Scientist: The target is a CYTH domain-containing protein from Candidatus Woykebacteria.

Target sequence: MIEIRLKFNDPRKVLSQLLSEGSVIEEYETEDVFFSPKDQLWDYEKKNFRLRENTIAGVAKVYLIYREVEWSRNSKTFKVEWKYELPNALDQGVEIVKSWGFEEIVRYKKLGKHLKSLGGEIYYEEIEHIGPMVEIERNTQEEIDQAIAKLFKGLDYQIVAESVPSLVSKSLTLKTK

Starting minibinder: RDEYSEEEEEEDERFLRENYPELYDFIMRIVESLEEDGYSPEEIKEIARRMYRKFTEFYRRSR

Predicted starting complex, target first:
């Protein structure tokens, strides 16, 4: 599974074009809280450790998630993914992780639509501090290229070559300067 | 209570391994990541002790 993210100069037409080529499977809201060990910032382009609260149809679930990431050009794959559902509320989970000697580095919310289109998974997400993005998941780069060409013909986009938590962190840092 | 013995640590680790095996595996993956980053055995042991202690305290009361 390979994923790529797109950001659009004018996002107003993006969702309508996605809906013309596919259908929404579910809508979700997430809040991600990212951690690093105290006094060491993990490189989110290599690995990340987070708590995620995921809410679907008013039902919230909280997960511990650890991922190791590999980039190939502008596409991302997960070499390692460990996920454990906690019975705790998000803020209680944050206090538990902090008690281990980790610190919260960044957090953000997103509102998402999960779509199935052109035989694969697509996510339209409005990400706090960043704005809307599209994530495309396919088995090969060729399939990603074909999906982009069909779905976003005539639209201006940029391929996002940096992880979302890194982008959010930069956005928040620029606001404090 | 400021002392946390090696015997208590072993008991807490066993409790998690036996009753919450998926959480234990998650903790072990974090420990492995710290080892790969070059943390000392003493630093890793301290982090792992905190993980065992905190989860055991929480989940023993919850059960």

Colleague: None of these binders has been made or tested, so all structures and binding effects are predictions.

Scientist: The first mutant carries E22D and R50Y. Binder E22 has no steady partner, while R50, on helix 3, lies against target W100. Is predicted binding up, down or flat?

Colleague: Down, so the starting design remains the baseline. No reliable complex emerges. Tyrosine may fit beside W100 less easily than flexible arginine, but the substitutions can't be separated.

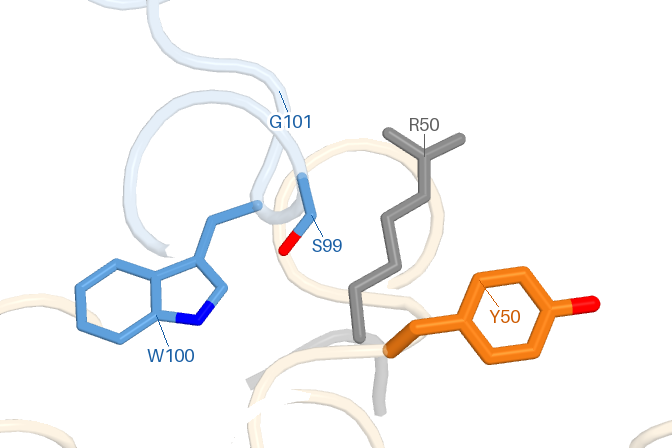
R50Y near target W100, with the old side chain gray, the new one orange and target residues blue. Dashes in these pictures mark polar contacts in a single prediction; the text goes by what most predictions agree on, which may be fewer bonds.

Scientist: Consider Y20F, F26Y and M51E. Y20 grazes target Y84; F26, on helix 2, nestles among target F49, L64, Y66 and W82; M51 meets target W100 and F102. Do they raise, lower or preserve predicted binding?

Colleague: They lower it sharply, leaving the binder's placement uncertain. Burying a hydroxyl or a charge among greasy side chains is probably costly.

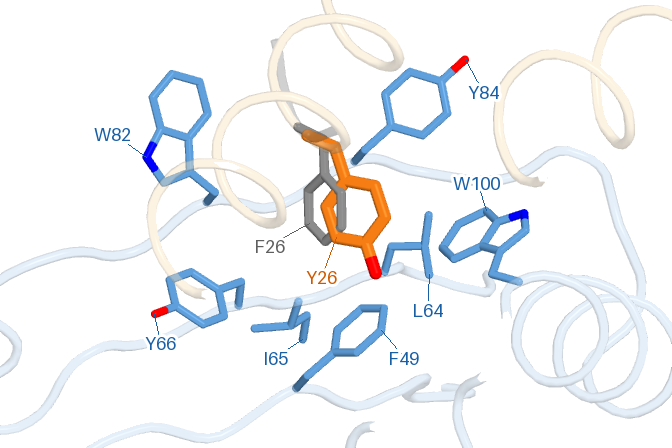
F26Y laid onto the earlier pose, among target F49, L64, Y66 and W82.

Scientist: Does F26A with Y39F and R50W gain or lose affinity? Besides F26 and R50, this replaces loop residue Y39, which touches target P37 and hydrogen-bonds to Q40.

Colleague: It loses a great deal of predicted affinity and has no dependable pose. Alanine would leave F26's pocket largely empty, and phenylalanine cannot make that hydrogen bond.

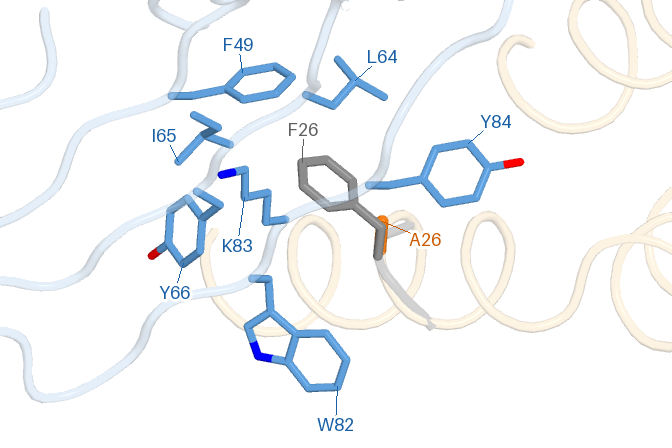
F26A laid onto the earlier pose, facing target F49, L64, Y66 and W82.

Scientist: D25 touches target W82, D37 hydrogen-bonds to target W42 and forms a salt bridge with K47, and Y59 rests on target P87. True or false: D25F, D37L and Y59N together weaken binding.

Colleague: True, as predicted, and the docking becomes uncertain. One possible cost is that leucine cannot balance K47's charge.

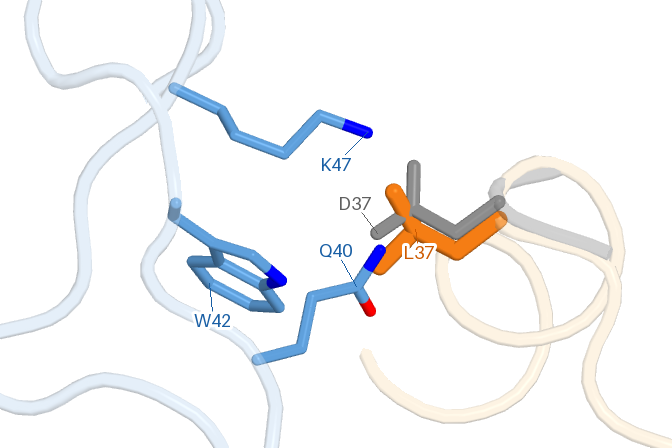
D37L beside target Q40, W42 and K47.

Scientist: Would R29H strengthen the grip? R29, on helix 2, touches target Y66 and V80 and pairs with E68's charge.

Colleague: Yes, predicted binding improves, making this the baseline. Histidine keeps Y66 and both touches and hydrogen-bonds to target W82. A compact ring between these aromatics apparently outweighs the lost salt bridge.

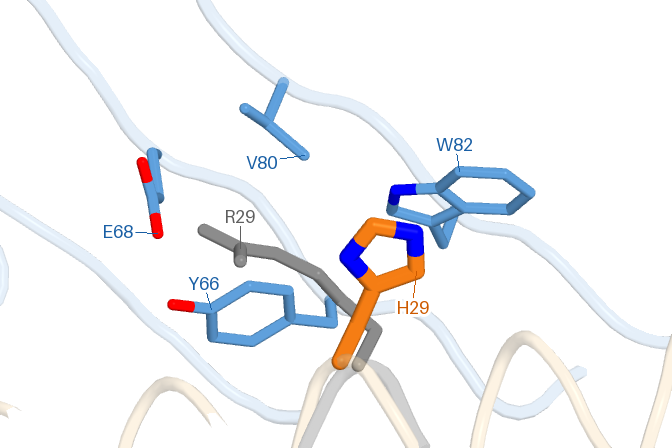
R29H among target Y66, E68, V80 and W82.

Scientist: How would L23R, D25E and I30F fare? L23 meets target Y84, D25 meets W82, and I30 sits against target F49, Y66 and F102.

Colleague: Likely worse than the baseline, with no trustworthy pose. Phenylalanine might crowd I30's site, and arginine adds charge to a hydrophobic contact.

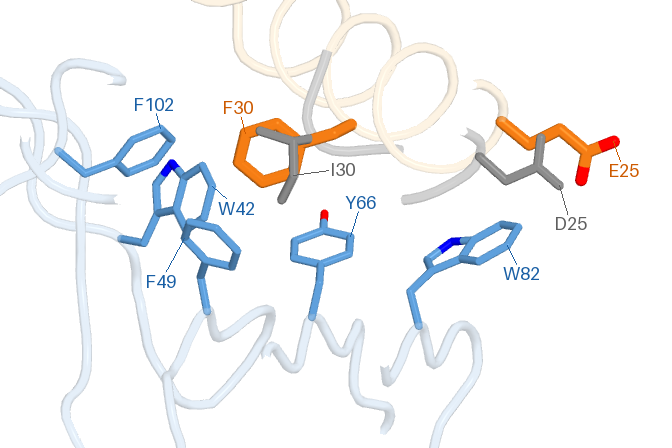
I30F and D25E near target F49, Y66, W82 and F102.

Scientist: Up, down or flat after S33V and R49Q? S33 touches target W42 and hydrogen-bonds to K47 and Y66; binder R49 has no steady contact.

Colleague: Up in the prediction, and both carry forward. Valine gives up the hydrogen bonds but fits against W42, K47 and Y66, while Q49 stays unengaged. Nonpolar packing may suit this aromatic niche better, though valine isn't tried alone.

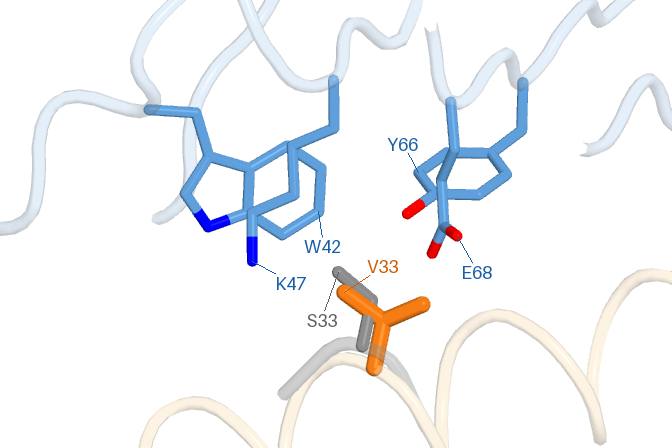
S33V beside target W42, K47 and Y66.

Scientist: Consider L34F and K54H. L34 skims target P37 and W42, and K54 leans on target I96. What happens to binding?

Colleague: It is predicted to fall steeply. F34 reaches target P37 and F102, and H54 keeps I96, so the contacts don't explain the drop.

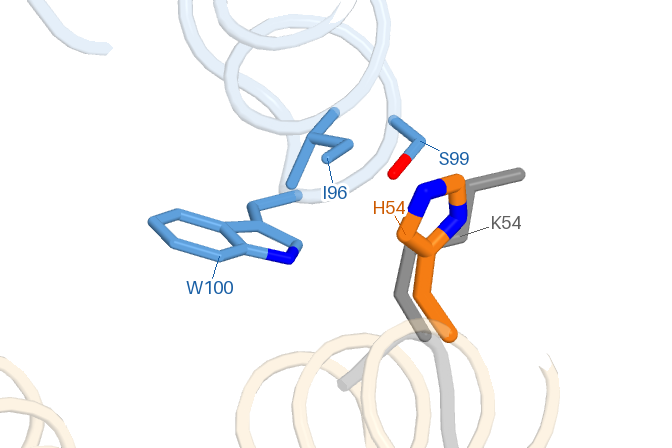
K54H near target I96, S99 and W100.

Scientist: Does D37E with F55M gain or lose affinity? D37 engages target W42 and K47, and F55, on helix 3, contacts target L86 and W100.

Colleague: It gains substantially in predicted affinity and becomes the baseline. E37 keeps the K47 salt bridge and lies along W42, while M55 retains only W100. Glutamate's reach or methionine's flexibility could ease the fit; the credit can't be divided.

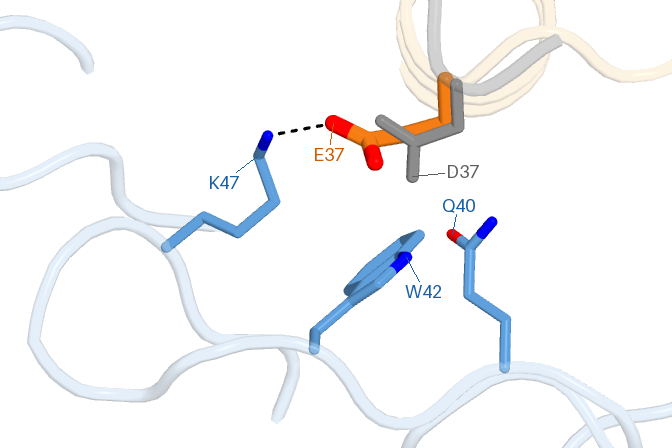
D37E beside target Q40, W42 and K47.

Scientist: E43, on helix 3, sits near the like charge of target D39. True or false: E43K weakens binding.

Colleague: False; predicted binding is about the same, and the baseline stays. Lysine only brushes D39, so this charge probably matters little.

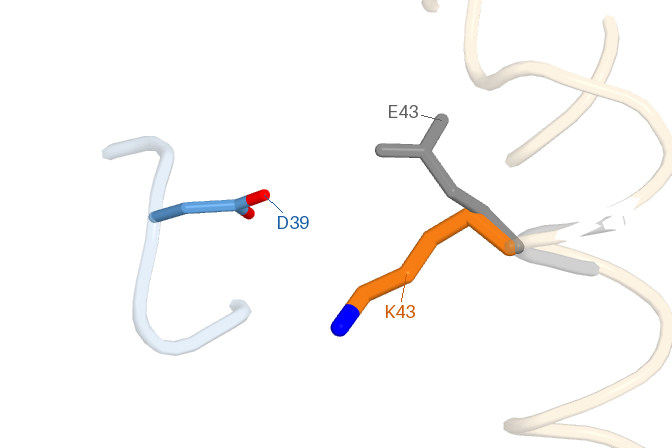
E43K near target D39.

Scientist: Would E37I and Y59G strengthen the grip? E37 holds target W42 and K47, while Y59 touches target P87 and hydrogen-bonds to Y84.

Colleague: No, the modelled grip weakens. Isoleucine keeps W42 but forfeits the salt bridge, and glycine loses both of Y59's partners. Either loss could be responsible.

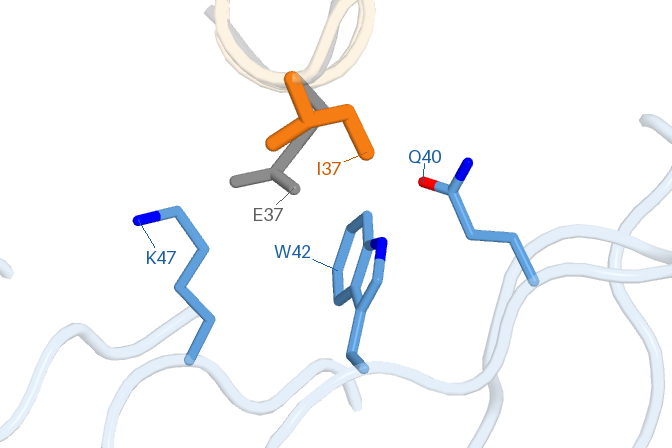
E37I beside target Q40, W42 and K47.

Scientist: How would L23K and Y39P fare? L23 touches target Y84; Y39 meets target P37 and Q40 and now hydrogen-bonds to D39.

Colleague: Likely far worse, with no settled placement. Proline removes the ring and may distort the binder's loop, while lysine puts charge beside Y84.

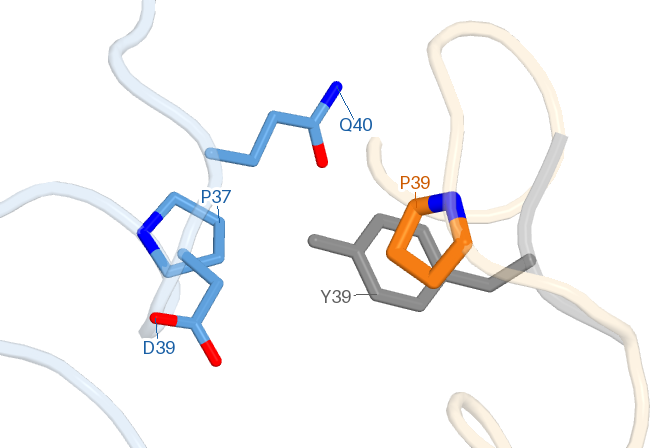
Y39P near target P37, D39 and Q40.

Scientist: Up, down or flat after H29R, M55F and F58V? H29 touches target W82, M55 touches W100, and F58 meets target N88 and Q92.

Colleague: Down, by prediction. The restored R29 keeps W82 and F55 regains target L86, but V58 barely reaches target P87, N88 and I96. Valine's shortness or either reversion could contribute.

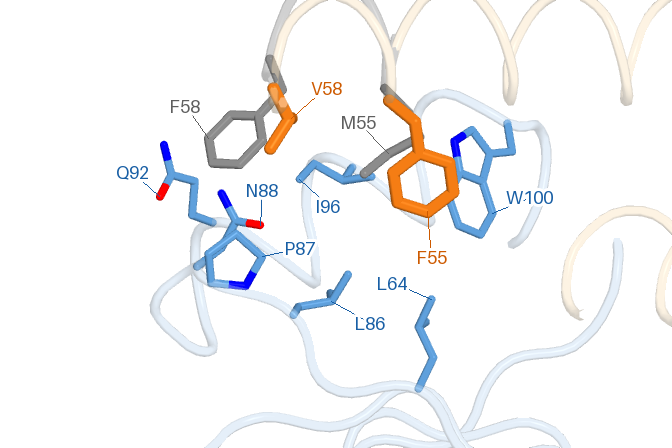
M55F and F58V near target L86, P87, N88, I96 and W100.

Scientist: Consider F26I and I47K. F26 is surrounded by target F49, L64 to Y66 and W82 to Y84, while I47 grazes target W100 and F102. What do they do?

Colleague: They greatly lower predicted binding. I26 keeps only L64 and Y84, and the new lysine hardly meets target W100 and G101. Binder I30 also loses Y66. Isoleucine seems unable to fill the pocket as the ring does.

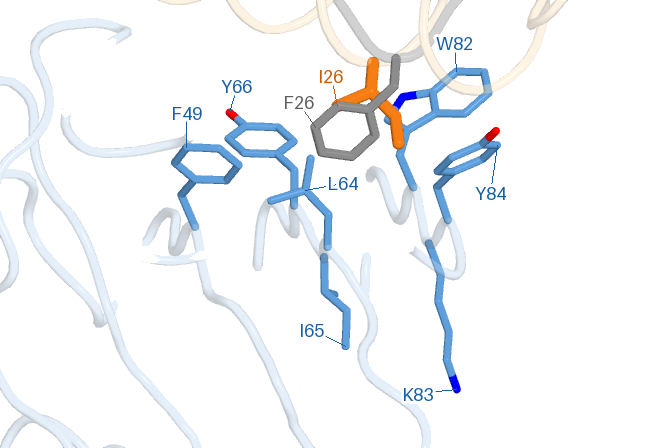
F26I among target F49, L64, Y66, W82 and Y84.

Scientist: Does L23F with E36L gain or lose affinity? L23 rests on target Y84, and E36 sits near the like-charged target E68.

Colleague: It loses predicted affinity. F23 adds target W100 and L36 has no steady partner, while binder E37 slips off W42. Extra contact and less repulsion sound helpful, so the cause is unclear.

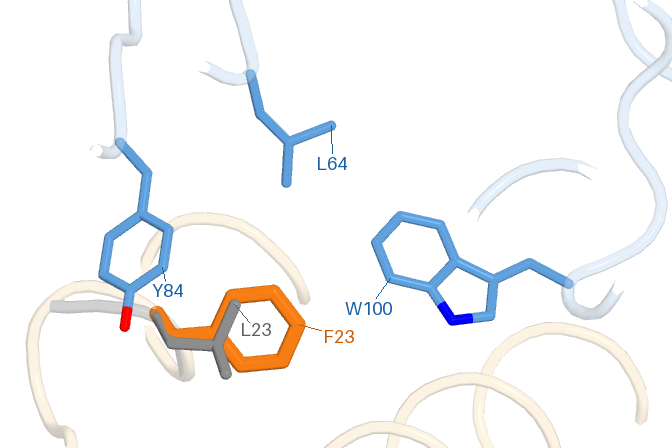
L23F near target L64, Y84 and W100.

Scientist: On helix 3, I47 skims target W100 and F102, R50 touches W100, and F58 meets N88 and Q92. True or false: I47M, R50E and F58L together weaken binding.

Colleague: False; predicted binding improves, and all three join the baseline. M47 settles against target W100, G101 and F102, E50 keeps W100, and L58 meets P87, N88 and I96. These aliphatic chains plausibly follow the surface better, though no substitution is isolated.

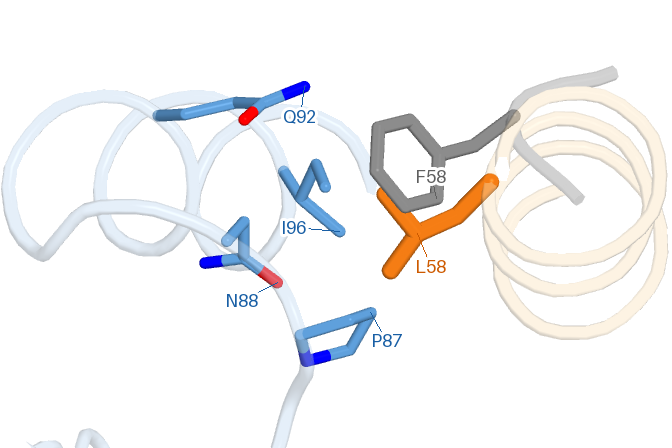
F58L among target P87, N88, Q92 and I96.

Scientist: Would D25F and F26W strengthen the grip? D25 touches target W82, and F26 fills the pocket beside it.

Colleague: No, it is predicted to weaken. F25 loses W82. W26 reaches target W100 and hydrogen-bonds to W82's backbone but loses Y66, as does binder H29, and I30 leaves F49. The larger ring may displace its neighbors.

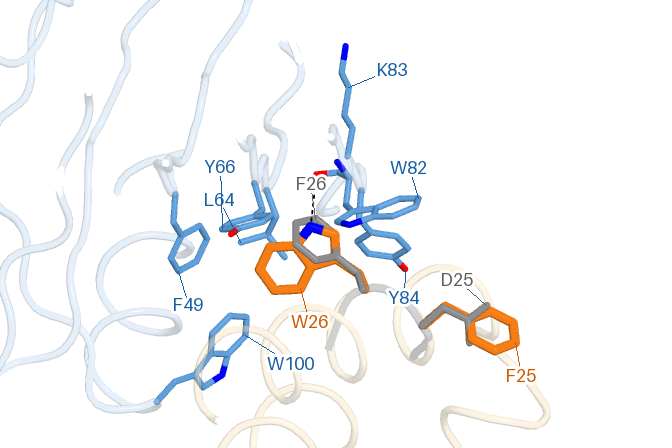
F26W and D25F near target F49, Y66, W82 and W100.

Scientist: How would Y39M, E43K and L58V fare? Y39 touches target P37 and Q40, E43 has no steady partner, and L58 meets target P87, N88 and I96.

Colleague: Likely on par, so the baseline stands. M39 keeps both partners, K43 stays unengaged and V58 retains only P87. A new salt bridge from binder E36 to target K47 may offset the lost packing.

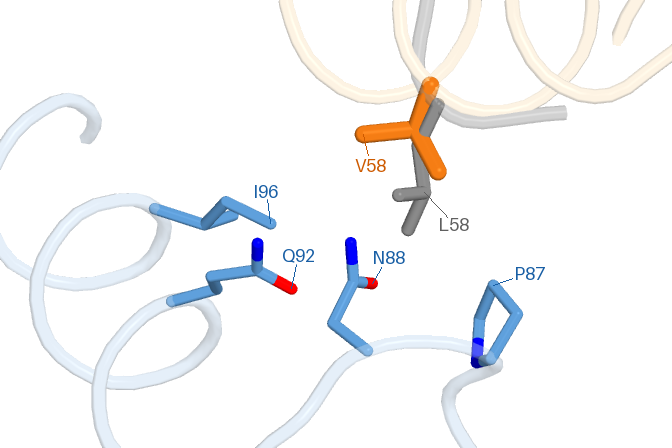
L58V near target P87, N88, Q92 and I96.

Scientist: Which design is best overall?

Colleague: The one carrying R29H, S33V, D37E, I47M, R49Q, R50E, F55M and F58L. It is predicted to bind far better than the start, with a confidently modelled interface.

Final sequence: RDEYSEEEEEEDERFLRENYPELYDFIMHIVEVLEEEGYSPEEIKEMAQEMYRKMTELYRRSR

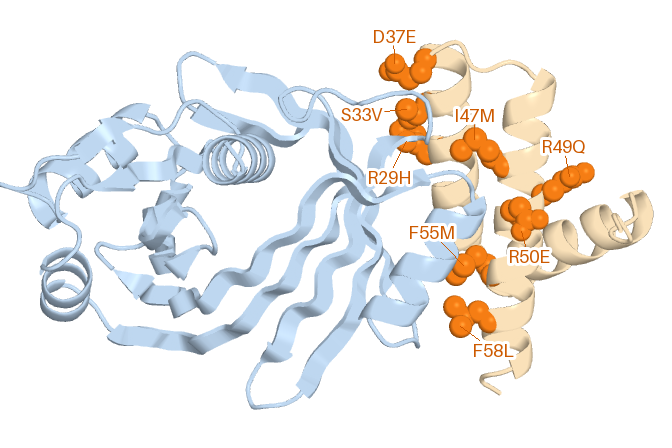
The final complex, with the target pale blue, the binder pale orange and changed side chains as orange spheres.

Scientist: What does this target want from a binder?

Colleague: The predictions favor well-fitted hydrophobic side chains on its aromatic-rich face, though most substitutions come in groups, so individual preferences are inferred. On helix 2, they favor phenylalanine at 26 in the pocket lined by target F49, L64, Y66 and W82, flanked by L23 and I30. They also favor histidine at 29 against W82, valine at 33 against Y66, and glutamate at 37 to pair with target K47.

On helix 3, they favor methionines at 47, 51 and 55 around target W100, with L58 and Y59 by P87. Position 43 takes either charge, and 39 appears to tolerate methionine.

They argue against resizing F26, adding bulky rings at 23, 30 or 34, burying charge at 23 or 51, putting proline at 39, or removing the acid at 37.